# Substitutions in a nanobody designed against a Dyadobacter nuclear transport factor 2 family protein

Target sequence: MIDMKQFSNEWIEAWNDHDIEKILSHYSEDIEFYSPIIKQLGTNSEGVIRDKNTLKDYFQKALGLYPDLFFNLHEILVGTESLILFYSSVNNKKSAEFMQFDQEGKINFVRAHYN

Starting nanobody sequence: EVQLQASGGGLVQAGGSLRLSCAASGRTLGLLAMAWFRQAPGKEREFVTAIFLVSGITSYTDSVKGRFTISRDNAKNTVYLEMNSLKPEDTAVYYCATSNALYINDPSSESEYNYWGQGTQVTVSS

This is the structural model for those sequences.
């Protein structure tokens, strides 16, 4: 059973440390990652990433473009083998990020939302 | 911080053409988009066009579609606005603006942009 609060704090910490290997350790090889940022960064027109190597490249690109990237966690909402994180980032942009977990406690599905 | 220098304005007759440039300097890593806004005397500043710097996606206000073209040169941290078939109604101070946000929800909204240039005057005579 995943401790959702501990998972969320560790996920936020990994991003705030800009530690690509620590970030990626949270994700399954079977990841399906949806975000509108994928389109705005030109990764693809569908806004989805379906493999961990491409996800690594995408996250590395984001960390390189935003060296001051820092997430402030506001709240978590717990679902069935799933979680929504509500946090803010650069220029007080808000994100609500849905995450689903596999049987090993790894994220295998994401839908990120922004204001 | 980021500094923006807009240039290329001037006086031109109706039907003529101008090319504006907006060069970014300083901390330019992470700039997501650049936009042009314009302000005619006695009017509110209005959106003209924007380009997303990594993807190349563009947006235009309806009154300039087919006449204006925005483009980028990321190696020079510069965007260009090619203005053709100019009309007296295009007379304004043209401002470039940029954002380093992770996401832009509405590229036509001034609130999306946190760095602004000084502007360059475009005057279209009849």
């Amino acid at each position: 059973m995943i401790d959702m609060k501990q998972f969320s704090n560790e996920w936020i910490e990994a991003w705030n440390d800009h530690d690509i290997e620590k970030i990626l350790s949270h994700y399954s090889e079977d990841i399906e990652f949806y975000s509108p940022i994928i389109k705005q960064l030109g990764t693809n027109s569908e806004g989805v990433i379906r493999d961990k190597n491409t996800l690594k490249d995408y996250f590395q690109k984001a960390l390189g473009l935003y060296p001051d990237l820092f997430f402030n966690l506001h709240e978590i909402l717990v679902g069935t083998e799933s979680l929504i994180l509500f946090y803010s980032s650069v220029n007080n942009k808000k994100s609500a990020e849905f995450m689903q977990f596999d049987q090993e406690g790894k994220i295998n599905f994401v839908r990120a939302h922004y204001n | 911080e980021v500094q923006l220098q807009a240039s290329g304005g001037g006086l031109v007759q109706a039907g003529g053409s101008l090319r504006l440039s907006c060069a970014a300097s300083g901390r330019t890593l992470g700039l997501l988009a650049m936009a042009w806004f314009r302000q005619a005397p006695g009017k509110e500043r209005e959106f003209v066009t924007a380009i997303f710097l990594v993807s190349g996606i563009t947006s235009y206000t309806d009154s300039v579609k087919g006449r204006f073209t925005i483009s980028r040169d990321n190696a020079k941290n510069t965007v260009y606005l090619e203005m053709n078939s100019l009309k007296p109604e295009d007379t304004a101070v043209y401002y470039c603006a940029t954002s380093n946000a992770l996401y832009i929800n509405d590229p036509s909204s001034e609130s999306e942009y946190n760095y602004w240039g000084q502007g360059t005057q475009v005057t279209v005579s009849s």

The site on this nuclear transport factor 2 family protein comprises helical residues between Pro36 and Leu41, helical Lys61 and Leu65, the loop from Tyr66 to Leu69, the stretch from Ser89 to Lys93, and terminal Tyr114 and Asn115. All three of the binder's complementarity-determining regions (CDRs) reach it. Numbering is sequential along each chain and follows no antibody scheme.

All structures and binding effects here are computed, not observed. Each step makes two substitutions in the template, the best design so far.

## 1. Positions 29 and 54

Introduced into the starting binder, leucine 29 to glycine and valine 54 to glutamine produce a predicted gain in binding. In CDR1, Gly29 gives up most of leucine's contact with target Leu65 and Pro67. In CDR2, the longer Gln54 retains target Leu41 and also reaches Leu65, which may compensate. This variant becomes the template.

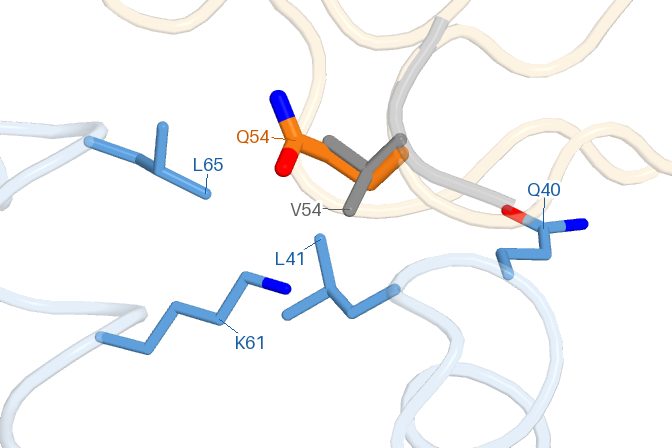
Valine 54 to glutamine beside target Gln40, Leu41, Lys61 and Leu65, with the old side chain gray, the new one orange and target residues blue. Throughout, dashed lines are the polar contacts of just the one model drawn; the description keeps to bonds found in a majority of the models.

## 2. Positions 30 and 105

Should the binder carry glycine 30 to aspartate and asparagine 105 to glycine, its predicted affinity holds roughly steady. Asp30 forms a salt bridge with target Lys61 and rests against Leu65, while Gly105 in CDR3 largely releases target Asn115. Binder Ala101 also loses its backbone hydrogen bond to target Tyr66. Gains and losses appear to cancel, and the template is unchanged.

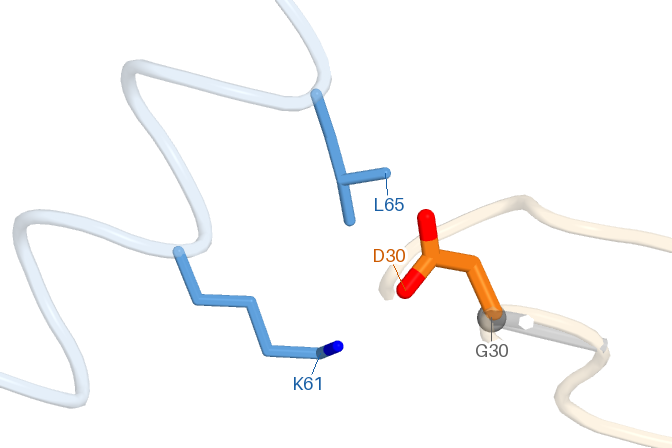
Glycine 30 to aspartate near target Lys61 and Leu65, with the old binder laid onto the new pose.

## 3. Positions 103 and 112

The variant with tyrosine 103 to phenylalanine and glutamate 112 to arginine loses predicted affinity. In CDR3, Phe103 keeps the contacts with target Pro36, Ile37, Gln40 and Tyr114, but the backbone hydrogen bond to Lys93 disappears. Arg112 forfeits glutamate's salt bridge to the same lysine. Losing both links to Lys93 plausibly explains the decline, and the pair is dropped.

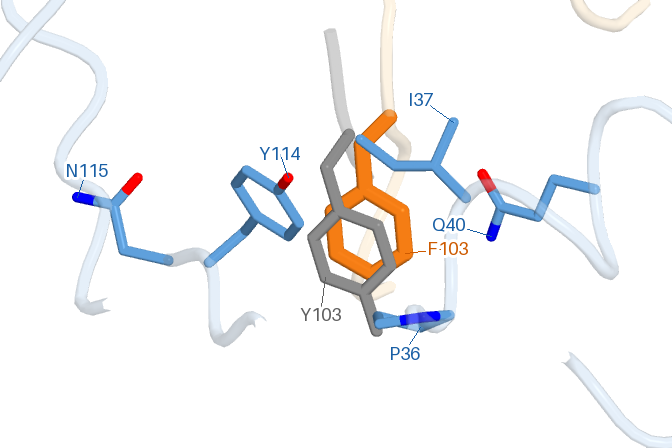
Tyrosine 103 to phenylalanine among target Pro36, Ile37, Gln40, Tyr114 and Asn115.

## 4. Positions 32 and 55

In the template, leucine 32 to isoleucine and serine 55 to phenylalanine produce a large predicted loss in binding. Binder Leu32 only grazes the target, whereas Ser55 lies against target Gln40 and hydrogen-bonds to its backbone. A phenyl ring lacks serine's hydroxyl and may be too bulky here, but the variant cannot be placed reliably, so the cause is uncertain. Neither substitution is kept.

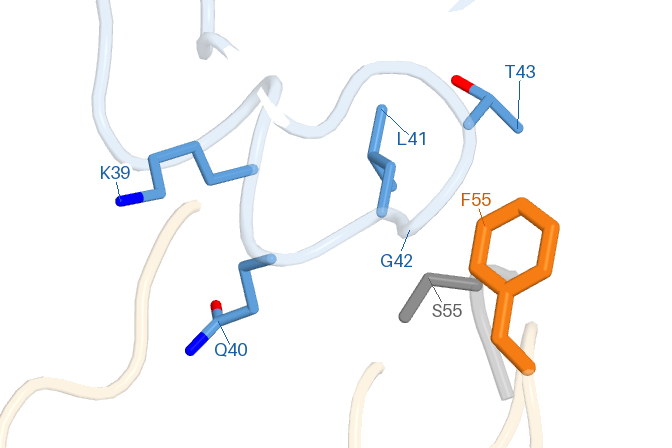
Serine 55 to phenylalanine beside target Lys39, Gln40, Leu41 and Gly42.

## 5. Positions 57 and 100

Should the binder carry isoleucine 57 to valine and asparagine 100 to leucine, its affinity is expected to fall. Val57 in CDR2 loses a marginal contact with target Lys39. Leu100 in CDR3 exchanges a hydrogen bond to target Asn91 for packing against Tyr66, perhaps a poor trade beside a polar residue. The template stands.

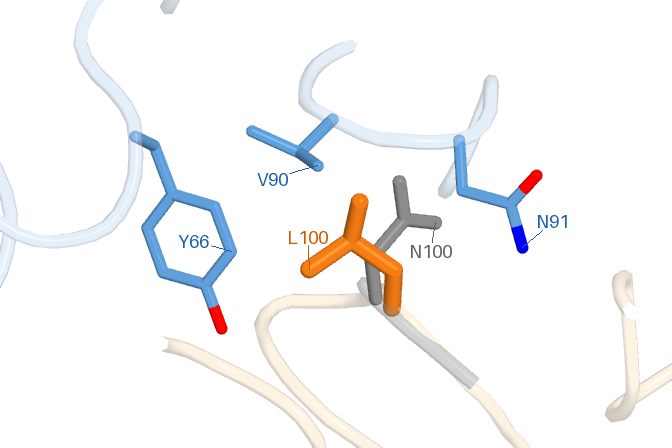
Asparagine 100 to leucine near target Tyr66, Val90 and Asn91.

## 6. Positions 54 and 55

The variant with glutamine 54 to lysine and serine 55 to arginine loses much of its predicted affinity. The original residues engage target Gln40, Leu41 and Leu65, but the variant has no trustworthy pose. Two long cations may be unwelcome near target Lys39 and Lys61. Both are discarded.

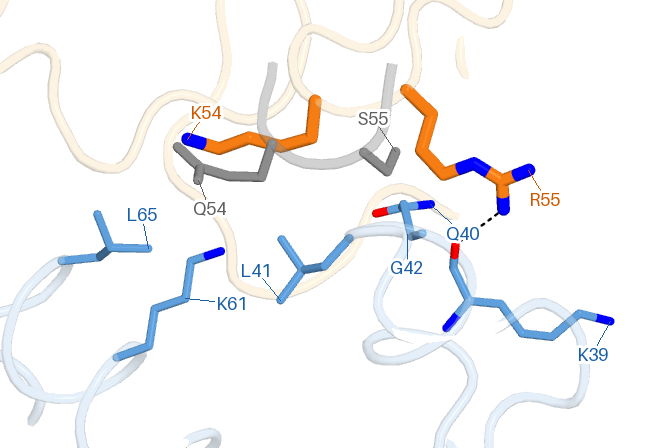
Glutamine 54 to lysine and serine 55 to arginine near target Lys39, Gln40, Leu41, Lys61 and Leu65.

## 7. Positions 54 and 103

Introduced together, glutamine 54 to arginine and tyrosine 103 to asparagine produce a large loss in modelled binding. Arg54 still meets target Leu41 and Leu65. Asn103 retains target Ile37, Tyr114 and the backbone bond to Lys93, but loses Pro36 and Gln40. The small amide probably underfills the space the ring occupies, and the added charge may contribute. The template is retained.

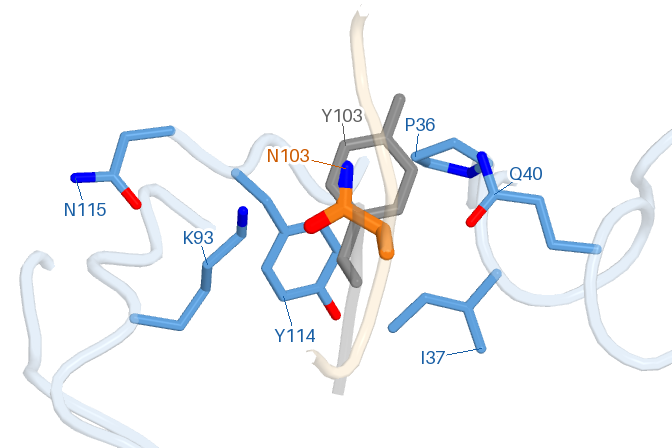
Tyrosine 103 to asparagine among target Pro36, Ile37, Gln40, Lys93 and Tyr114.

## 8. Positions 54 and 111

Should the binder carry glutamine 54 to lysine and serine 111 to aspartate, its predicted affinity falls. Lys54 preserves the contacts with target Leu41 and Leu65, and CDR3 position 111 has no stable target contact before or after. These contacts do not explain the loss, although repulsion between binder Lys54 and target Lys61 would fit steps 6 and 7. The pair is dropped.

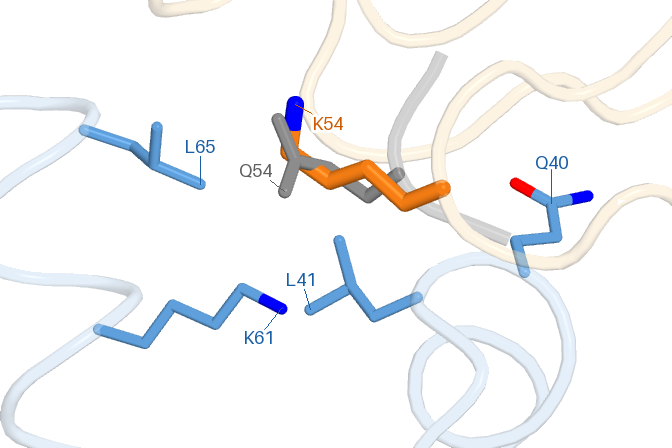
Glutamine 54 to lysine beside target Gln40, Leu41, Lys61 and Leu65.

## 9. Positions 30 and 55

The variant with glycine 30 to methionine and serine 55 to glutamine loses considerable affinity in the prediction. Met30 settles against target Leu65 and Tyr66, and Gln55 hydrogen-bonds to the backbones of target Lys39 and Gln40. These added contacts leave the loss unexplained, but all three larger replacements for Ser55 accompany steep declines, suggesting limited room. Neither substitution is carried forward.

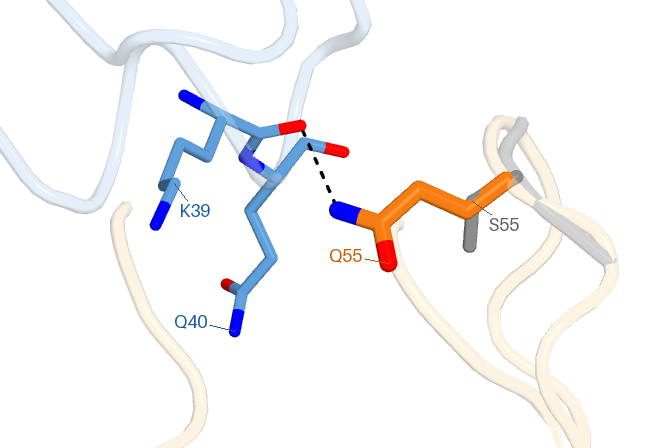
Serine 55 to glutamine near target Lys39 and Gln40, with the old binder laid onto the new pose.

## 10. Positions 103 and 114

In the template, tyrosine 103 to tryptophan and asparagine 114 to tyrosine produce a predicted loss in binding. Trp103 reaches target Lys94 and bonds to the Asn115 backbone, but gives up Pro36, Gln40 and the hydrogen bond to Lys93. The binder's new Tyr114, in CDR3, leans on target Asn91. The larger indole seems to sit less well than tyrosine at 103, and the template stands.

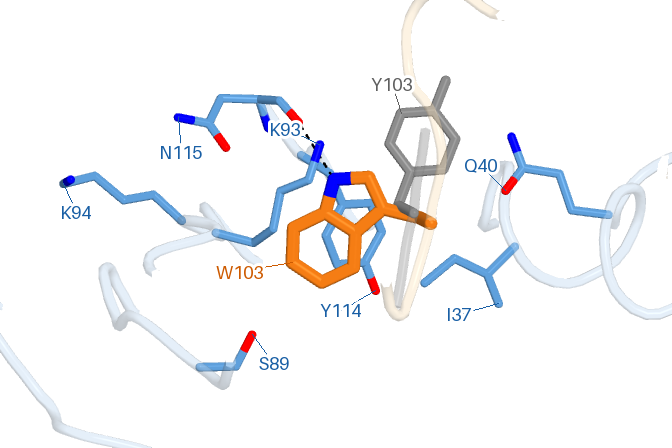
Tyrosine 103 to tryptophan among target Ile37, Gln40, Lys93, Lys94, Tyr114 and Asn115.

## 11. Positions 100 and 114

Should the binder carry asparagine 100 to arginine and asparagine 114 to histidine, its affinity is expected to rise. Arg100 hydrogen-bonds to target Asn91 through its own backbone, preserving a link that Leu100 loses. His114, like the asparagine before it, only brushes Asn91. The contacts do not reveal the source of the gain. This variant becomes the template.

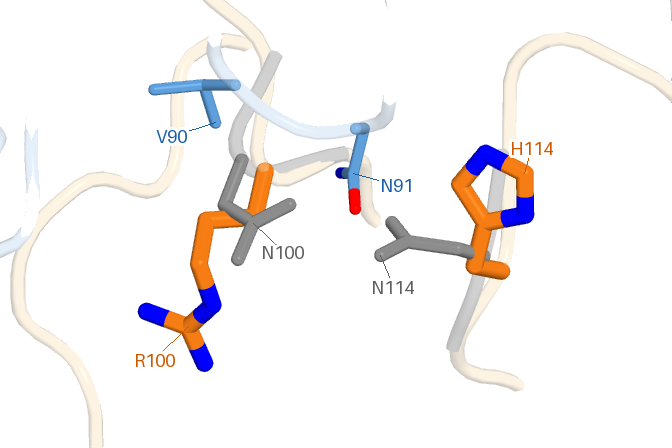
Asparagine 100 to arginine and asparagine 114 to histidine beside target Val90 and Asn91.

## 12. Positions 29 and 101

The variant with glycine 29 to phenylalanine and alanine 101 to serine gains predicted affinity. Phe29 restores the contact with target Pro67 surrendered in step 1, and aromatic rings often stack well on proline. Ser101 in CDR3 keeps the backbone hydrogen bond to target Tyr66. The ring is a plausible contributor, though its effect is not isolated. Both substitutions enter the template.

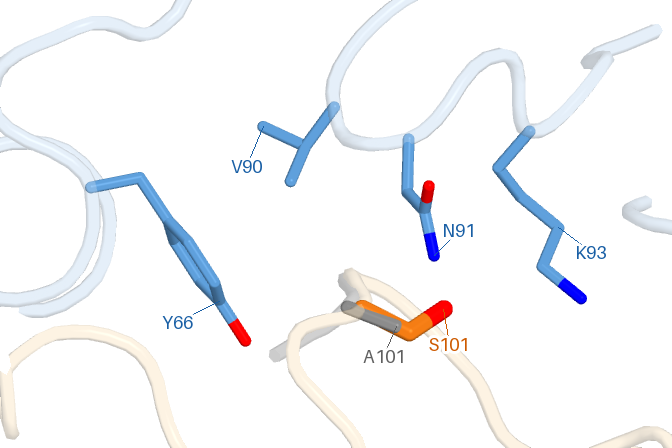
Alanine 101 to serine near target Tyr66, Val90, Asn91 and Lys93.

## 13. Positions 104 and 114

Introduced together, isoleucine 104 to phenylalanine and histidine 114 to arginine produce a large predicted loss in binding. In the current template, the backbone of Ile104 in CDR3 bonds to target Gln40, and His114 now bonds to target Asn91. The variant's placement is too uncertain to show what becomes of either bond. It is set aside.

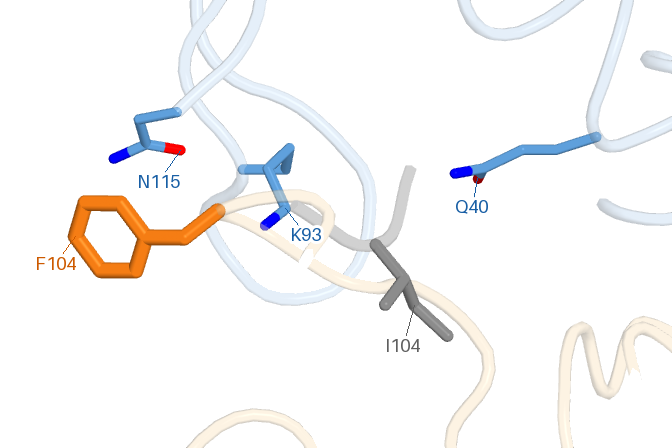
Isoleucine 104 to phenylalanine near target Gln40, Lys93 and Asn115, with the variant laid onto the earlier design's pose.

## 14. Positions 32 and 104

Should the binder carry leucine 32 to valine and isoleucine 104 to phenylalanine, its predicted affinity falls sharply. Val32 in CDR1 loses only a faint contact with target Leu41, and Phe104 retains the backbone bond to target Gln40. Such small changes do not account for the result. Either side chain might disturb the binder's own loop packing. The template is unchanged.

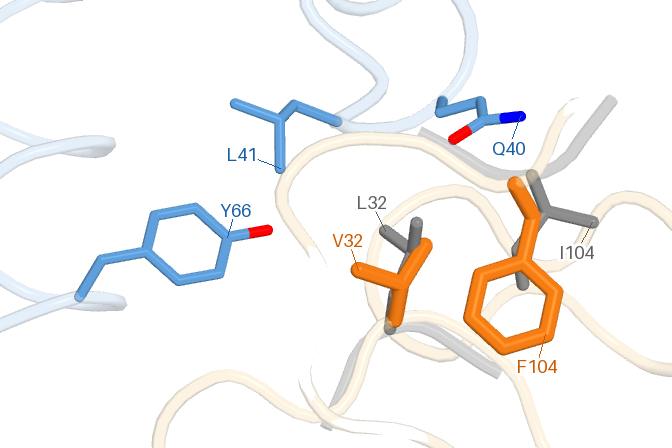
Leucine 32 to valine and isoleucine 104 to phenylalanine near target Gln40, Leu41 and Tyr66.

## 15. Positions 57 and 104

The variant with isoleucine 57 to leucine and isoleucine 104 to leucine loses predicted affinity. Leu57 still skims target Lys39, and Leu104 keeps the backbone bond to target Gln40, so the contacts offer no explanation. Isoleucine's β-branched shape may support the loop at 104, which would also fit both phenylalanine variants. The pair is dropped.

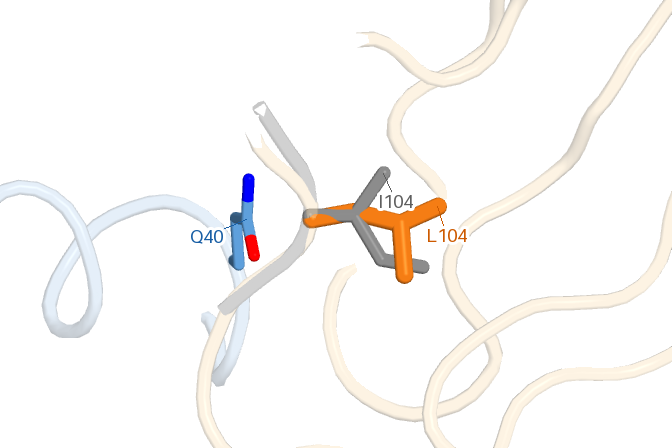
Isoleucine 104 to leucine beside target Gln40.

## The resulting design

The best design is the template from step 12, carrying Phe29, Gln54, Arg100, Ser101 and His114. Its interface is confidently modelled, and it is predicted to bind far better than the starting nanobody.

Final sequence: EVQLQASGGGLVQAGGSLRLSCAASGRTFGLLAMAWFRQAPGKEREFVTAIFLQSGITSYTDSVKGRFTISRDNAKNTVYLEMNSLKPEDTAVYYCATSRSLYINDPSSESEYHYWGQGTQVTVSS

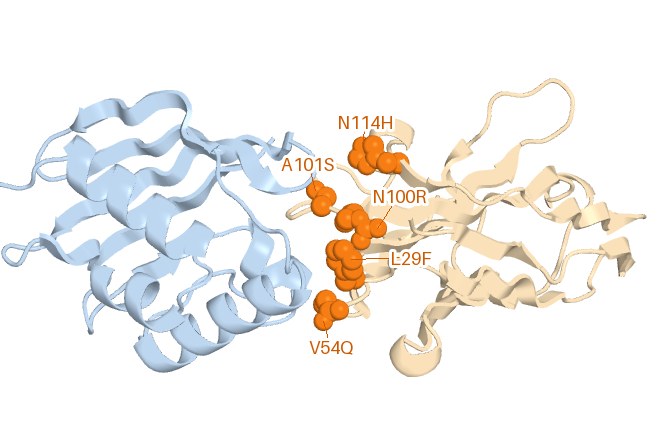
The final complex, with the target pale blue, the binder pale orange and side chains that differ from the start as orange spheres.

## What the predictions favor

Because substitutions come in pairs, preferences at single positions remain inferences. In CDR3, the predictions favor tyrosine at 103, against target Pro36, Ile37, Gln40 and Tyr114, and hydrophobic Leu102 against target Tyr66 and Val90. The backbones of binder residues 100, 101, 103 and 104 bond to target Asn91, Tyr66, Lys93 and Gln40, respectively. Binder Glu112 supplies a negative charge for target Lys93, and His114 a polar partner for target Asn91.

In CDR1, the favored arrangement sets Arg27 opposite target Asp68, a hydrophobic ring at 29 on target Pro67, and the Gly30 backbone against that of target Leu65. In CDR2, it places Phe52 and a small hydroxyl residue at 55 against target Gln40, with neutral glutamine at 54 spanning target Leu41, Lys61 and Leu65.

The predictions disfavor positive charge at binder positions 54 and 112, larger side chains at 55, and replacement of Tyr103, Ile104, Leu32 or Ile57. Extra contacts alone do not assure better predicted binding.